# A Nanobody on a Tryptophan-Bearing Helix: Reading an Interface Mutation by Mutation

A tryptophan exposed on a helix is the most distinctive feature of this site. Its broad, mostly nonpolar ring system sits among leucine, isoleucine and alanine side chains, and charged residues surround that greasy patch. A binder must therefore satisfy two kinds of chemistry at once.

The target is 4-phosphopantetheinyl transferase from Glaciihabitans, and the binder is a nanobody. The structures and the binding outcomes below are all computed estimates drawn from predicted interfaces; nothing here has been measured in the laboratory. Residues are numbered sequentially along each chain.

Target sequence: MARTLQPADRAEALAALSAHEQGRLDATPRHKQDDFLAGRLLLRRLVTELTGDADVEIVAKCPDCGGPHGQPTVPDSTVWLSLSHGVDAVVAAASLEGRVGVDVERLDQPEALEAIRSLTGEATTQRWTRVEAILKADGRGLRVDPSQVVIEGDTGWVRGEATRYALEERELAPGLRASLAAEF

Starting nanobody: QVQLQESGGGLVQPGGSLRLSCAASGFTVSDSTMGWFRQAPGKEREFVAASISRFGITNYADSVKGRFTISTDNAKNTVYLQMNSLNSGDTAVYYCAARERWSVFQSRENNYDYWGQGTQVTVSS

Predicted complex (target, then binder):
Amino acid sequence: MARTLQPADRAEALAALSAHEQGRLDATPRHKQDDFLAGRLLLRRLVTELTGDADVEIVAKCPDCGGPHGQPTVPDSTVWLSLSHGVDAVVAAASLEGRVGVDVERLDQPEALEAIRSLTGEATTQRWTRVEAILKADGRGLRVDPSQVVIEGDTGWVRGEATRYALEERELAPGLRASLAAEF
Amino acid sequence: QVQLQESGGGLVQPGGSLRLSCAASGFTVSDSTMGWFRQAPGKEREFVAASISRFGITNYADSVKGRFTISTDNAKNTVYLQMNSLNSGDTAVYYCAARERWSVFQSRENNYDYWGQGTQVTVSS
Repeated sequence: MARTLQPADRAEALAALSAHEQGRLDATPRHKQDDFLAGRLLLRRLVTELTGDADVEIVAKCPDCGGPHGQPTVPDSTVWLSLSHGVDAVVAAASLEGRVGVDVERLDQPEALEAIRSLTGEATTQRWTRVEAILKADGRGLRVDPSQVVIEGDTGWVRGEATRYALEERELAPGLRASLAAEF
Repeated sequence: QVQLQESGGGLVQPGGSLRLSCAASGFTVSDSTMGWFRQAPGKEREFVAASISRFGITNYADSVKGRFTISTDNAKNTVYLQMNSLNSGDTAVYYCAARERWSVFQSRENNYDYWGQGTQVTVSS
């Protein structure tokens, strides 16, 4: 979804916010508030499409501090969610079939490649977006050491875990790459 | 609520040193990417240095490599910029920036969610 929200979409997103989400919005820097609202709008639309339930609260609770910046969930639901904010995009995924993770990044950041090599063993942004997507699907995110992620072809997993993820890639715009990890 | 407060700026002679501090609240520095940017009068804000303290990963702009050192004190939730061998080209307002969840992407303004108010560094003869 584009970074700029249309007025009607912004109004829809604002009207649907819970008290927790309003607090998260208020704590979000003003120049990023439309990205936050776009993310919530996308997630709500996906959940409604999959479950038929339009009145859901989306919660993002950090497992370390309890704050509002953790992985998005719907309480008391079997839906799995993932959200990624890139420089020029907000990307969301949802599934009733199992865990999902999504990551979007710009490819033209050569200054990051040394860090990516150090953490993952391969100096490409594509490697990083796949690792991030897998860790988001795992649910622990970057609390897991990225070196624990194994990728063979289009399949990835975290060492010591039985769960396996199918990987998909999309170029959303020139130089803007998204990776999806979906449990199978 | 996230807040970043820089301190330690001032007037310094060429060849001198300063240490900038950025005290963070509302998030944990060790789980974040922390960065320093600077803006000289009439110029675009530019990257200076960044750190992913969890892994000891740092990155520096070419113009400051070997002279500046970024570091963190996780117990104080504070990031520092040690600036040595200062010259007139280092005169700028220095800003602390944070990405609450760390990333390998460190050198662009839009990699960061939160910004401090800035502290002035002036290098004059």

The tryptophan is target Trp128. In the starting model, binder Trp102, Val104 and Phe105, all in CDR3, lay against it. Phe55 and Ile57 of CDR2 covered nearby target Leu119. At the edges, binder Arg108 paired with target Asp108, and binder Asp113 with target Lys32. Each mutant below was compared with the current lead, which changed only when a mutant ranked better.

## 1. Glu100→Gln, Arg101→Asn, Ser107→His

This mutant combined three CDR3 mutations, and together they were predicted to be strongly damaging. In the lead, Glu100 rested against target His69, Arg101 lightly met His69, Gly141 and Leu142, and Ser107 sat against Glu111. With the mutations, no dependable placement of the nanobody emerged. Two of the changes removed a charge near His69, which may have contributed, but the three effects cannot be separated. The starting design remained the current lead.

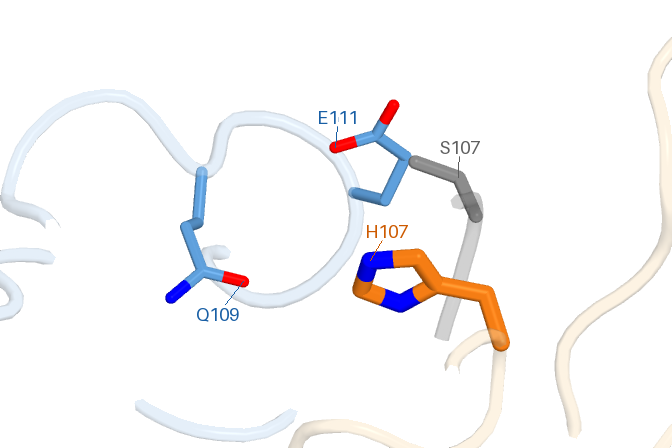
Close-up of Ser107→His near target Gln109 and Glu111, with the old side chain in gray, the new one in orange and the target's residues in blue. Throughout, dashed lines are the polar contacts of just the one model drawn; some don't hold up in repeat predictions, and the text doesn't count them.

## 2. Ser103→Asn, Val104→Thr, Tyr112→Gly

The second mutant carried three mutations in CDR3 and ranked far worse than the current lead. Val104 had been buried against target Ala112, Ala115, Ile116 and Trp128; Tyr112 had only grazed His31 and Lys32, and Ser103 had no lasting contact. The model lost its grip on the binding arrangement. Threonine is close to valine in size but brings a polar hydroxyl, probably a poor match for so nonpolar a pocket. The other two mutations may share the blame, and the lead was unchanged.

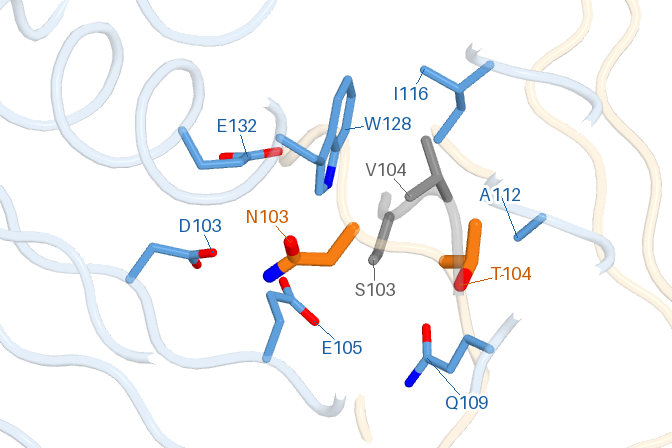
Close-up of Val104→Thr and Ser103→Asn, with target Ala112, Ile116 and Trp128 among the residues drawn.

## 3. Ile57→Leu, Arg101→Gly, Val104→Ile

Here one CDR2 mutation joined two in CDR3, and the set was computed to be highly unfavorable. Ile57 had covered target Ala115 and Leu119, Arg101 had lightly met His69, Gly141 and Leu142, and Val104 had filled its place beside Trp128. None of these contacts could be traced reliably in the mutant. Isoleucine keeps valine's nonpolar character but is larger, so crowding at position 104 is one possible cause; the loss of Arg101's side chain is another. The starting design stayed in the lead.

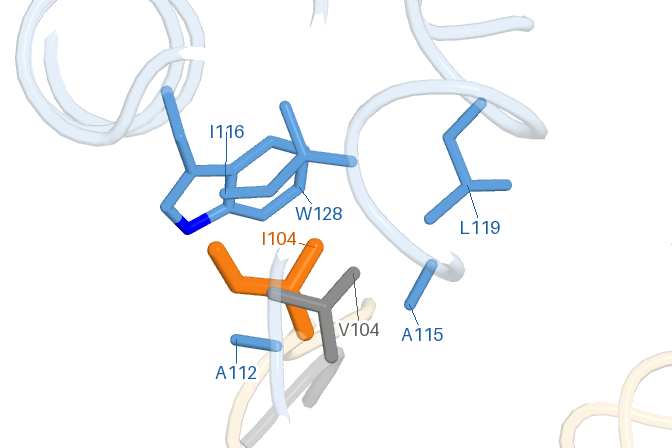
Close-up of Val104→Ile, with target Ala112, Ala115, Ile116, Leu119 and Trp128.

## 4. Val29→Ile, Gln106→Met

This mutant paired a CDR1 mutation with one in CDR3, and the pair was predicted to strengthen binding. Residue 29 had no lasting target contact before or after. Gln106 had none either, whereas Met106 came into light contact with target Ala115. Elsewhere, binder Arg101 settled against His69. Nonpolar methionine probably suits alanine better than polar glutamine does, though the share owed to each mutation is unknown. Both were carried forward in the new current lead.

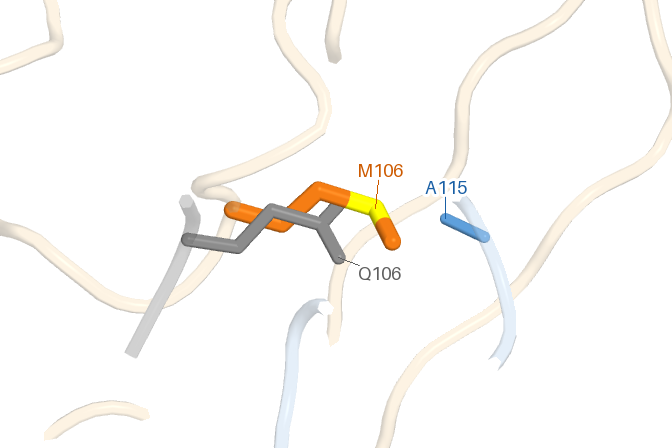
Close-up of Gln106→Met beside target Ala115.

## 5. Glu100→Gly, Trp102→Phe, Val104→Leu

These three CDR3 mutations, added to the new lead, were together predicted to be severely deleterious. Trp102 had spread across target Leu119, Trp128, Leu142 and Pro146, while Val104 sat against Ala115, Ile116 and Trp128. Glu100 had no steady partner in this lead. The mutant gave no trustworthy interface. Phenylalanine is aromatic but smaller than tryptophan, so it may have covered too little of the nonpolar surface; the leucine and glycine changes prevent a firm assignment. The lead from mutant 4 was kept.

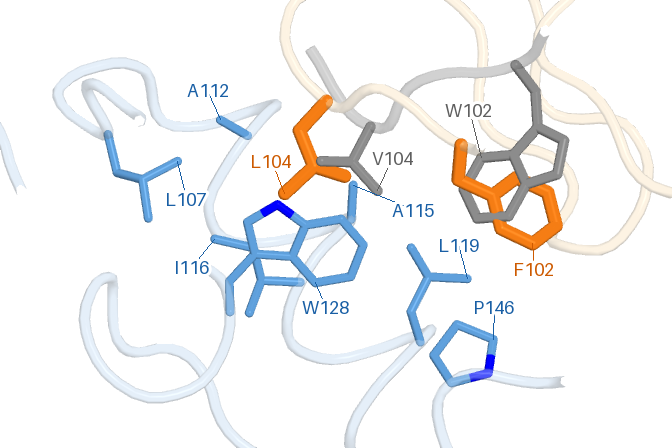
Close-up of Val104→Leu and Trp102→Phe, with target Ala115, Leu119, Trp128 and Pro146 among the residues drawn.

## 6. Arg54→Glu, Tyr112→Phe

One mutation in CDR2 and one in CDR3 made up this mutant, which ranked far worse. Arg54 had made slight contact with target Leu142 and Arg143, and Tyr112 had brushed Lys32. Both contacts were modest, yet the predicted complex lost its definition. Glutamate reverses the charge at position 54, which might even have seemed suited to Arg143. The contacts do not explain so large a drop, and the current lead stood.

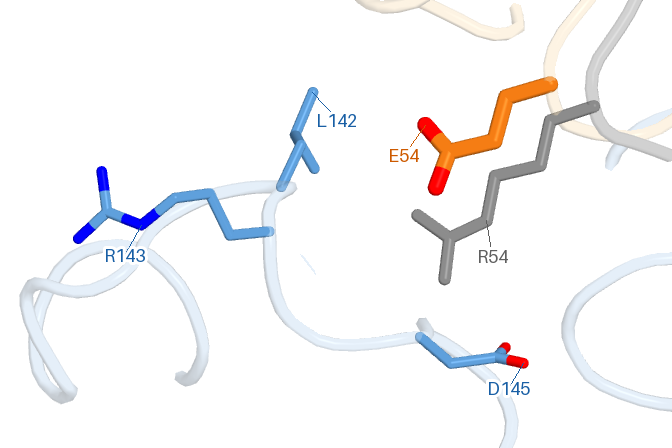
Close-up of Arg54→Glu near target Leu142, Arg143 and Asp145.

## 7. Arg101→Gly, Met106→Gln

This mutant changed Arg101 and returned position 106 to its original glutamine. The combination was predicted to weaken binding greatly. In the lead, Arg101 both hydrogen-bonded to target His69 and lay against it, while Met106 lightly met Ala115. No reliable arrangement survived. Glycine has no side chain with which to keep the His69 contacts, a likely part of the loss, although the change at 106 came with it. Neither mutation was adopted.

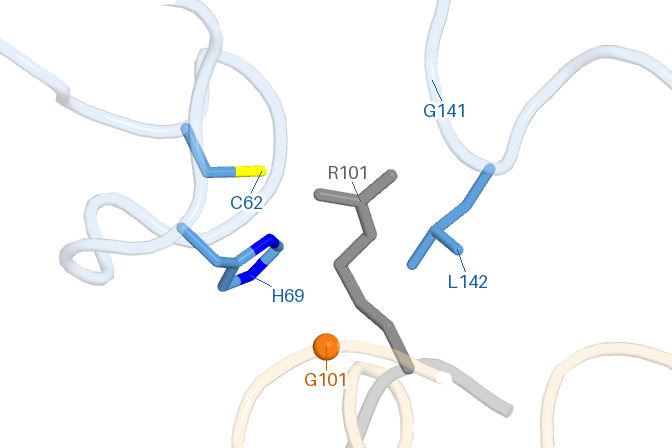
Close-up of Arg101→Gly, with target Cys62, His69, Gly141 and Leu142.

## 8. Arg54→Asn, Glu100→Tyr

Combining a CDR2 mutation with a CDR3 mutation, this mutant was computed to be strongly unfavorable. Tyr100 gained what Glu100 had lacked: contact with target Cys62, Cys65 and His69, and a hydrogen bond to Asp64. Asn54, however, lost Arg54's light hold on Leu142 and Arg143, and binder Asn59 lost its hydrogen bond to the backbone of Glu111. The shorter, uncharged asparagine may have reached the target less well, but these losses do not clearly account for the size of the drop. The lead did not change.

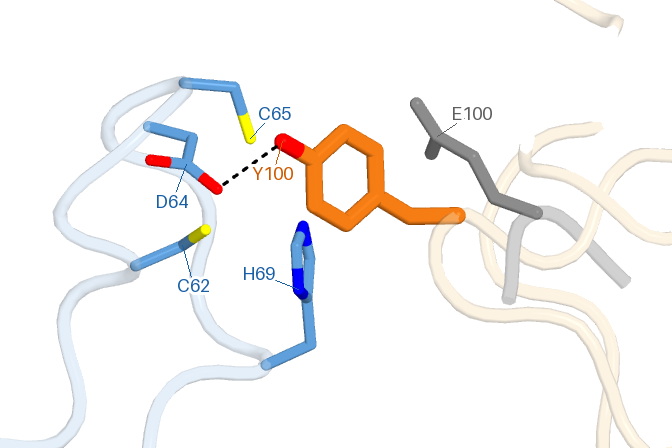
Close-up of Glu100→Tyr near target Cys62, Asp64, Cys65 and His69.

## 9. Phe55→Met

This single CDR2 mutation ranked worse than the current lead, a plain rather than a large loss. Phe55 had rested on target Leu119 and Asp145; Met55 kept only Leu119. Two gains did not make up for it: binder Phe105 reached Thr125, and the backbone of binder Asn110 hydrogen-bonded to Lys32. Methionine is nonpolar but lacks an aromatic ring, which may be why it was a weaker substitute. Phe55 was retained.

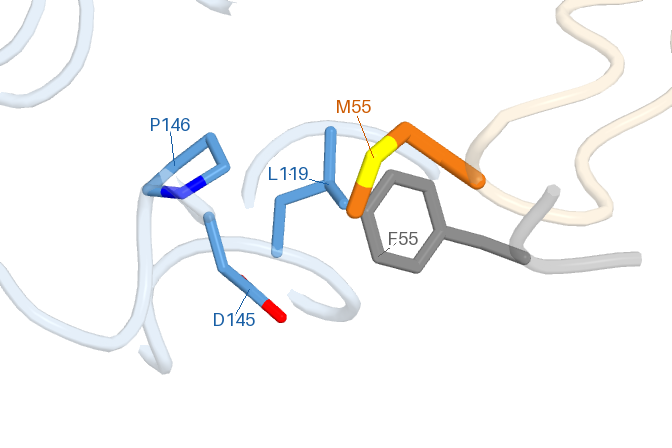
Close-up of Phe55→Met, with target Leu119, Asp145 and Pro146.

## 10. Arg101→Glu

This single CDR3 mutation was predicted to be advantageous. Although the charge was reversed, Glu101 kept both the hydrogen bond to target His69 and the contact along it. The one recorded cost was a hydrogen bond between binder Ser107 and target Glu111. A negative side chain may suit histidine, which can carry a positive charge, better than arginine does. With no other mutation present, the gain belongs to this one, and Glu101 joined Ile29 and Met106 in the current lead.

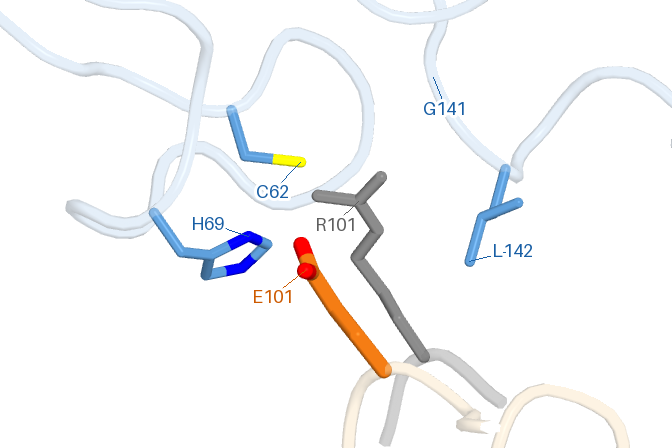
Close-up of Arg101→Glu, with target Cys62, His69, Gly141 and Leu142.

## 11. Val104→Phe, Tyr112→Val

Two CDR3 mutations were made together, and the mutant ranked far worse. Val104 had nestled among target Ala112, Ala115, Ile116 and Trp128, while Tyr112 had touched Lys32 only lightly. The prediction no longer held a settled interface. Phenylalanine is nonpolar but much bulkier than valine, so it may not have fitted the same space; the simultaneous loss of Tyr112 leaves room for doubt. The lead from mutant 10 remained.

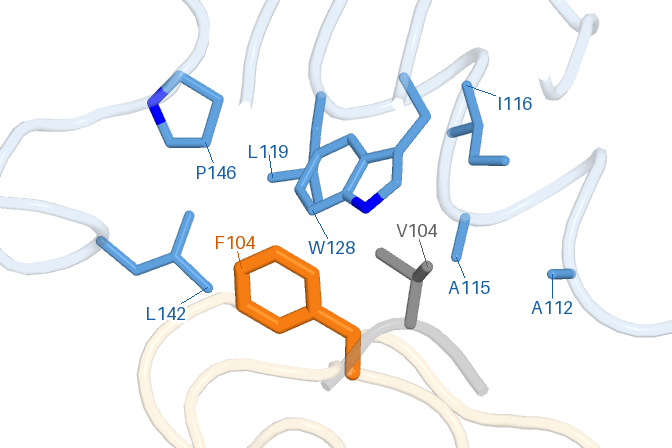
Close-up of Val104→Phe laid onto the earlier design's pose, with target Ala112, Ala115, Ile116 and Trp128 among the residues drawn.

## 12. Phe55→Ile

This mutant changed only CDR2 position 55 and was predicted to be highly damaging. Phe55 had lain against target Leu119 and Asp145, and with isoleucine the placement became unreliable. Isoleucine is nonpolar, but it is smaller than phenylalanine and has no aromatic ring, so it probably covers this surface less fully. Because the mutation stood alone, the loss can be assigned to it. Phe55 stayed.

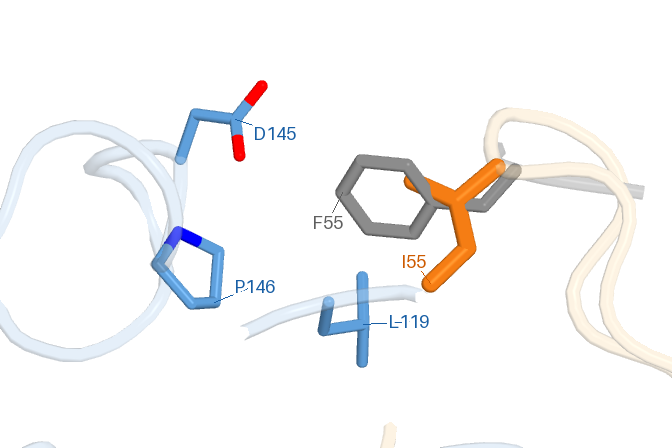
Close-up of Phe55→Ile laid onto the earlier design's pose, with target Leu119, Asp145 and Pro146.

## 13. Arg54→Asn, Phe55→Tyr, Arg108→Tyr

Two CDR2 mutations and one in CDR3 were together predicted to be severely deleterious. The nanobody shifted on the target. Tyr55 left Leu119 for Leu142 and Arg143, with a hydrogen bond to the backbone of Leu142, and Asn54 had no lasting contact. Tyr108 kept a hydrogen bond to Gln109 but gave up Arg108's salt bridge with target Glu105, since tyrosine lacks the positive charge. Binder Trp102 also lost Leu119, and Ile57 lost Ala115. New contacts elsewhere did not compensate, and no single mutation can be blamed. The lead was unchanged.

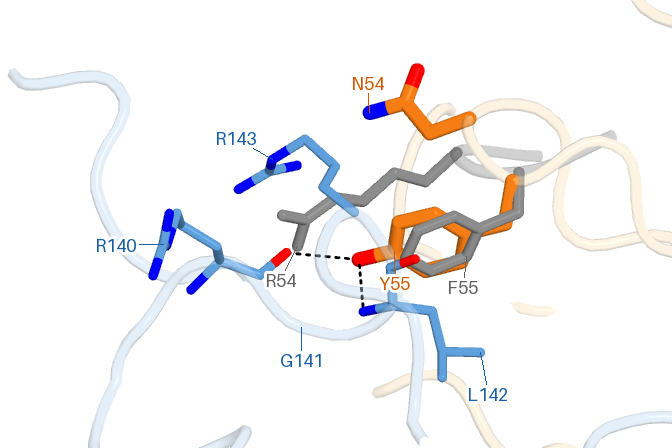
Close-up of Phe55→Tyr and Arg54→Asn, with the old binder laid onto the new pose near target Arg140, Gly141, Leu142 and Arg143.

## 14. Asp31→Thr

This single CDR1 mutation was predicted to be neutral, ranking about level with the current lead. Neither Asp31 nor Thr31 had a lasting target contact, so swapping a charged side chain for an uncharged one probably had little to act on. The mutation was not carried forward, and Asp31 remained.

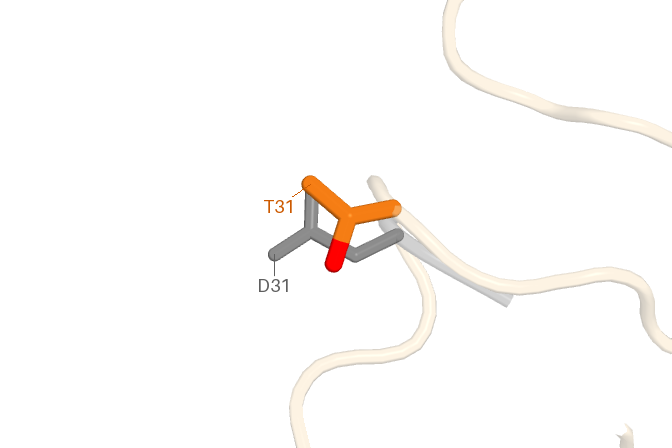
Close-up of Asp31→Thr, with no target residue close enough to be drawn.

## 15. Asn59→Gln, Asn110→Arg, Asn111→Asp

One CDR2 mutation and two in CDR3 were predicted to be beneficial as a set. Asn59 had hydrogen-bonded to the backbone of target Glu111; Gln59 lay against Glu111 instead. The backbone hydrogen bond from residue 110 moved from Lys32 to His31, and Arg110 settled against Arg3 despite their like charges. Asp111 made a backbone hydrogen bond to Lys32, where Asn111 had made only slight contact. Its negative charge probably suits that lysine, but the gain belongs to the trio. All three were carried forward.

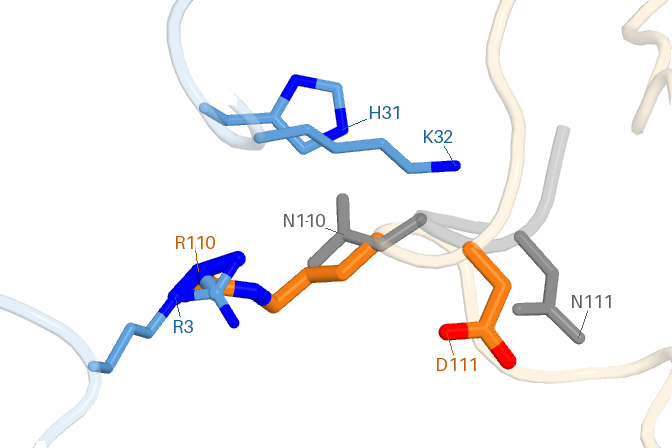
Close-up of Asn110→Arg and Asn111→Asp, with target Arg3, His31 and Lys32.

## 16. Phe105→Asn, Met106→Asp

This mutant replaced two neighboring nonpolar CDR3 residues and was computed to be strongly unfavorable. Phe105 had covered target Glu105, Gln109, Ala112 and Trp128; Asn105 only grazed Gln109 and Ala112. Asp106 lost the light contact with Ala115. The pose shifted, and although binder Glu100 gained a hydrogen bond to His69, Glu101 lost its packing there. Small, polar asparagine was probably a poor replacement for an aromatic ring beside Trp128, though the two mutations were not separated. Neither was kept.

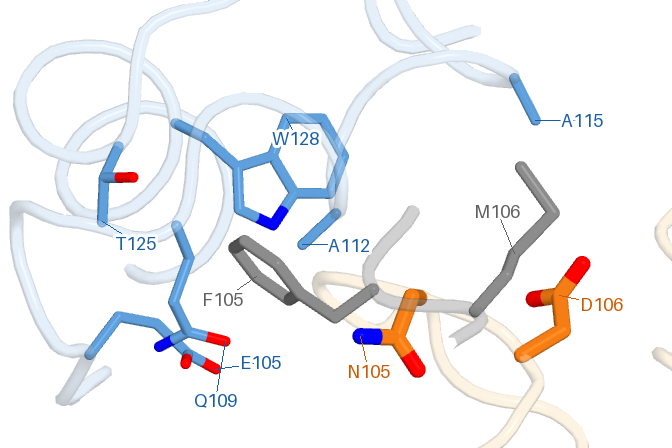
Close-up of Phe105→Asn and Met106→Asp, with target Glu105, Gln109, Ala112, Ala115 and Trp128 among the residues drawn.

## The final design

Mutant 15 was the best design overall, predicted to rank far better than the starting nanobody. It carried Val29→Ile, Asn59→Gln, Arg101→Glu, Gln106→Met, Asn110→Arg and Asn111→Asp.

Final nanobody: QVQLQESGGGLVQPGGSLRLSCAASGFTISDSTMGWFRQAPGKEREFVAASISRFGITQYADSVKGRFTISTDNAKNTVYLQMNSLNSGDTAVYYCAAREEWSVFMSRERDYDYWGQGTQVTVSS

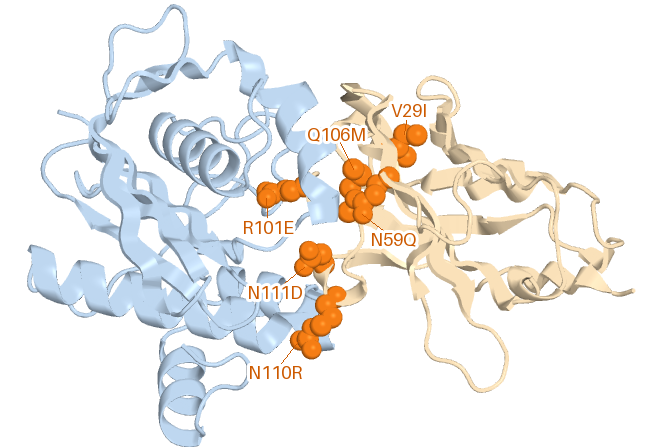
The whole final complex, with the target in pale blue, the binder in pale orange and the side chains that differ from the start as orange spheres.

## What this target wants from a binder

The predictions favor a nonpolar center. Trp102, Val104 and Phe105 cover the surface around target Trp128, while Phe55 and Ile57 cover Leu119. Position 55 gives the clearest lesson: methionine and isoleucine each ranked worse on their own, so an aromatic phenylalanine is favored. Tyrosine also failed there, but only alongside other mutations. At 104, threonine, isoleucine, leucine and phenylalanine all appeared in losing combinations, which suggests, without proving, a need for something both nonpolar and no larger than valine. Trp102 and Phe105 are best kept large and aromatic, again on combined evidence.

Around that center, charge matters. Glutamate at 101 is favored beside His69, the one gain traced to a single mutation. Arg108 pairs with target Glu105, and Asp113, never varied, pairs with Lys32. Gln59, Arg110 and Asp111 are supported only as a group, as are Ile29 and Met106.

The predictions advise against placing polar side chains in the center, enlarging Val104 or trimming the aromatic residues. They also counsel caution at Arg54, Glu100 and Tyr112: every mutant that changed them fell sharply, always in combination, and their contacts do not fully explain why. Finally, added contacts are not a sufficient guide, since Tyr100 gained several in a mutant that ranked far worse.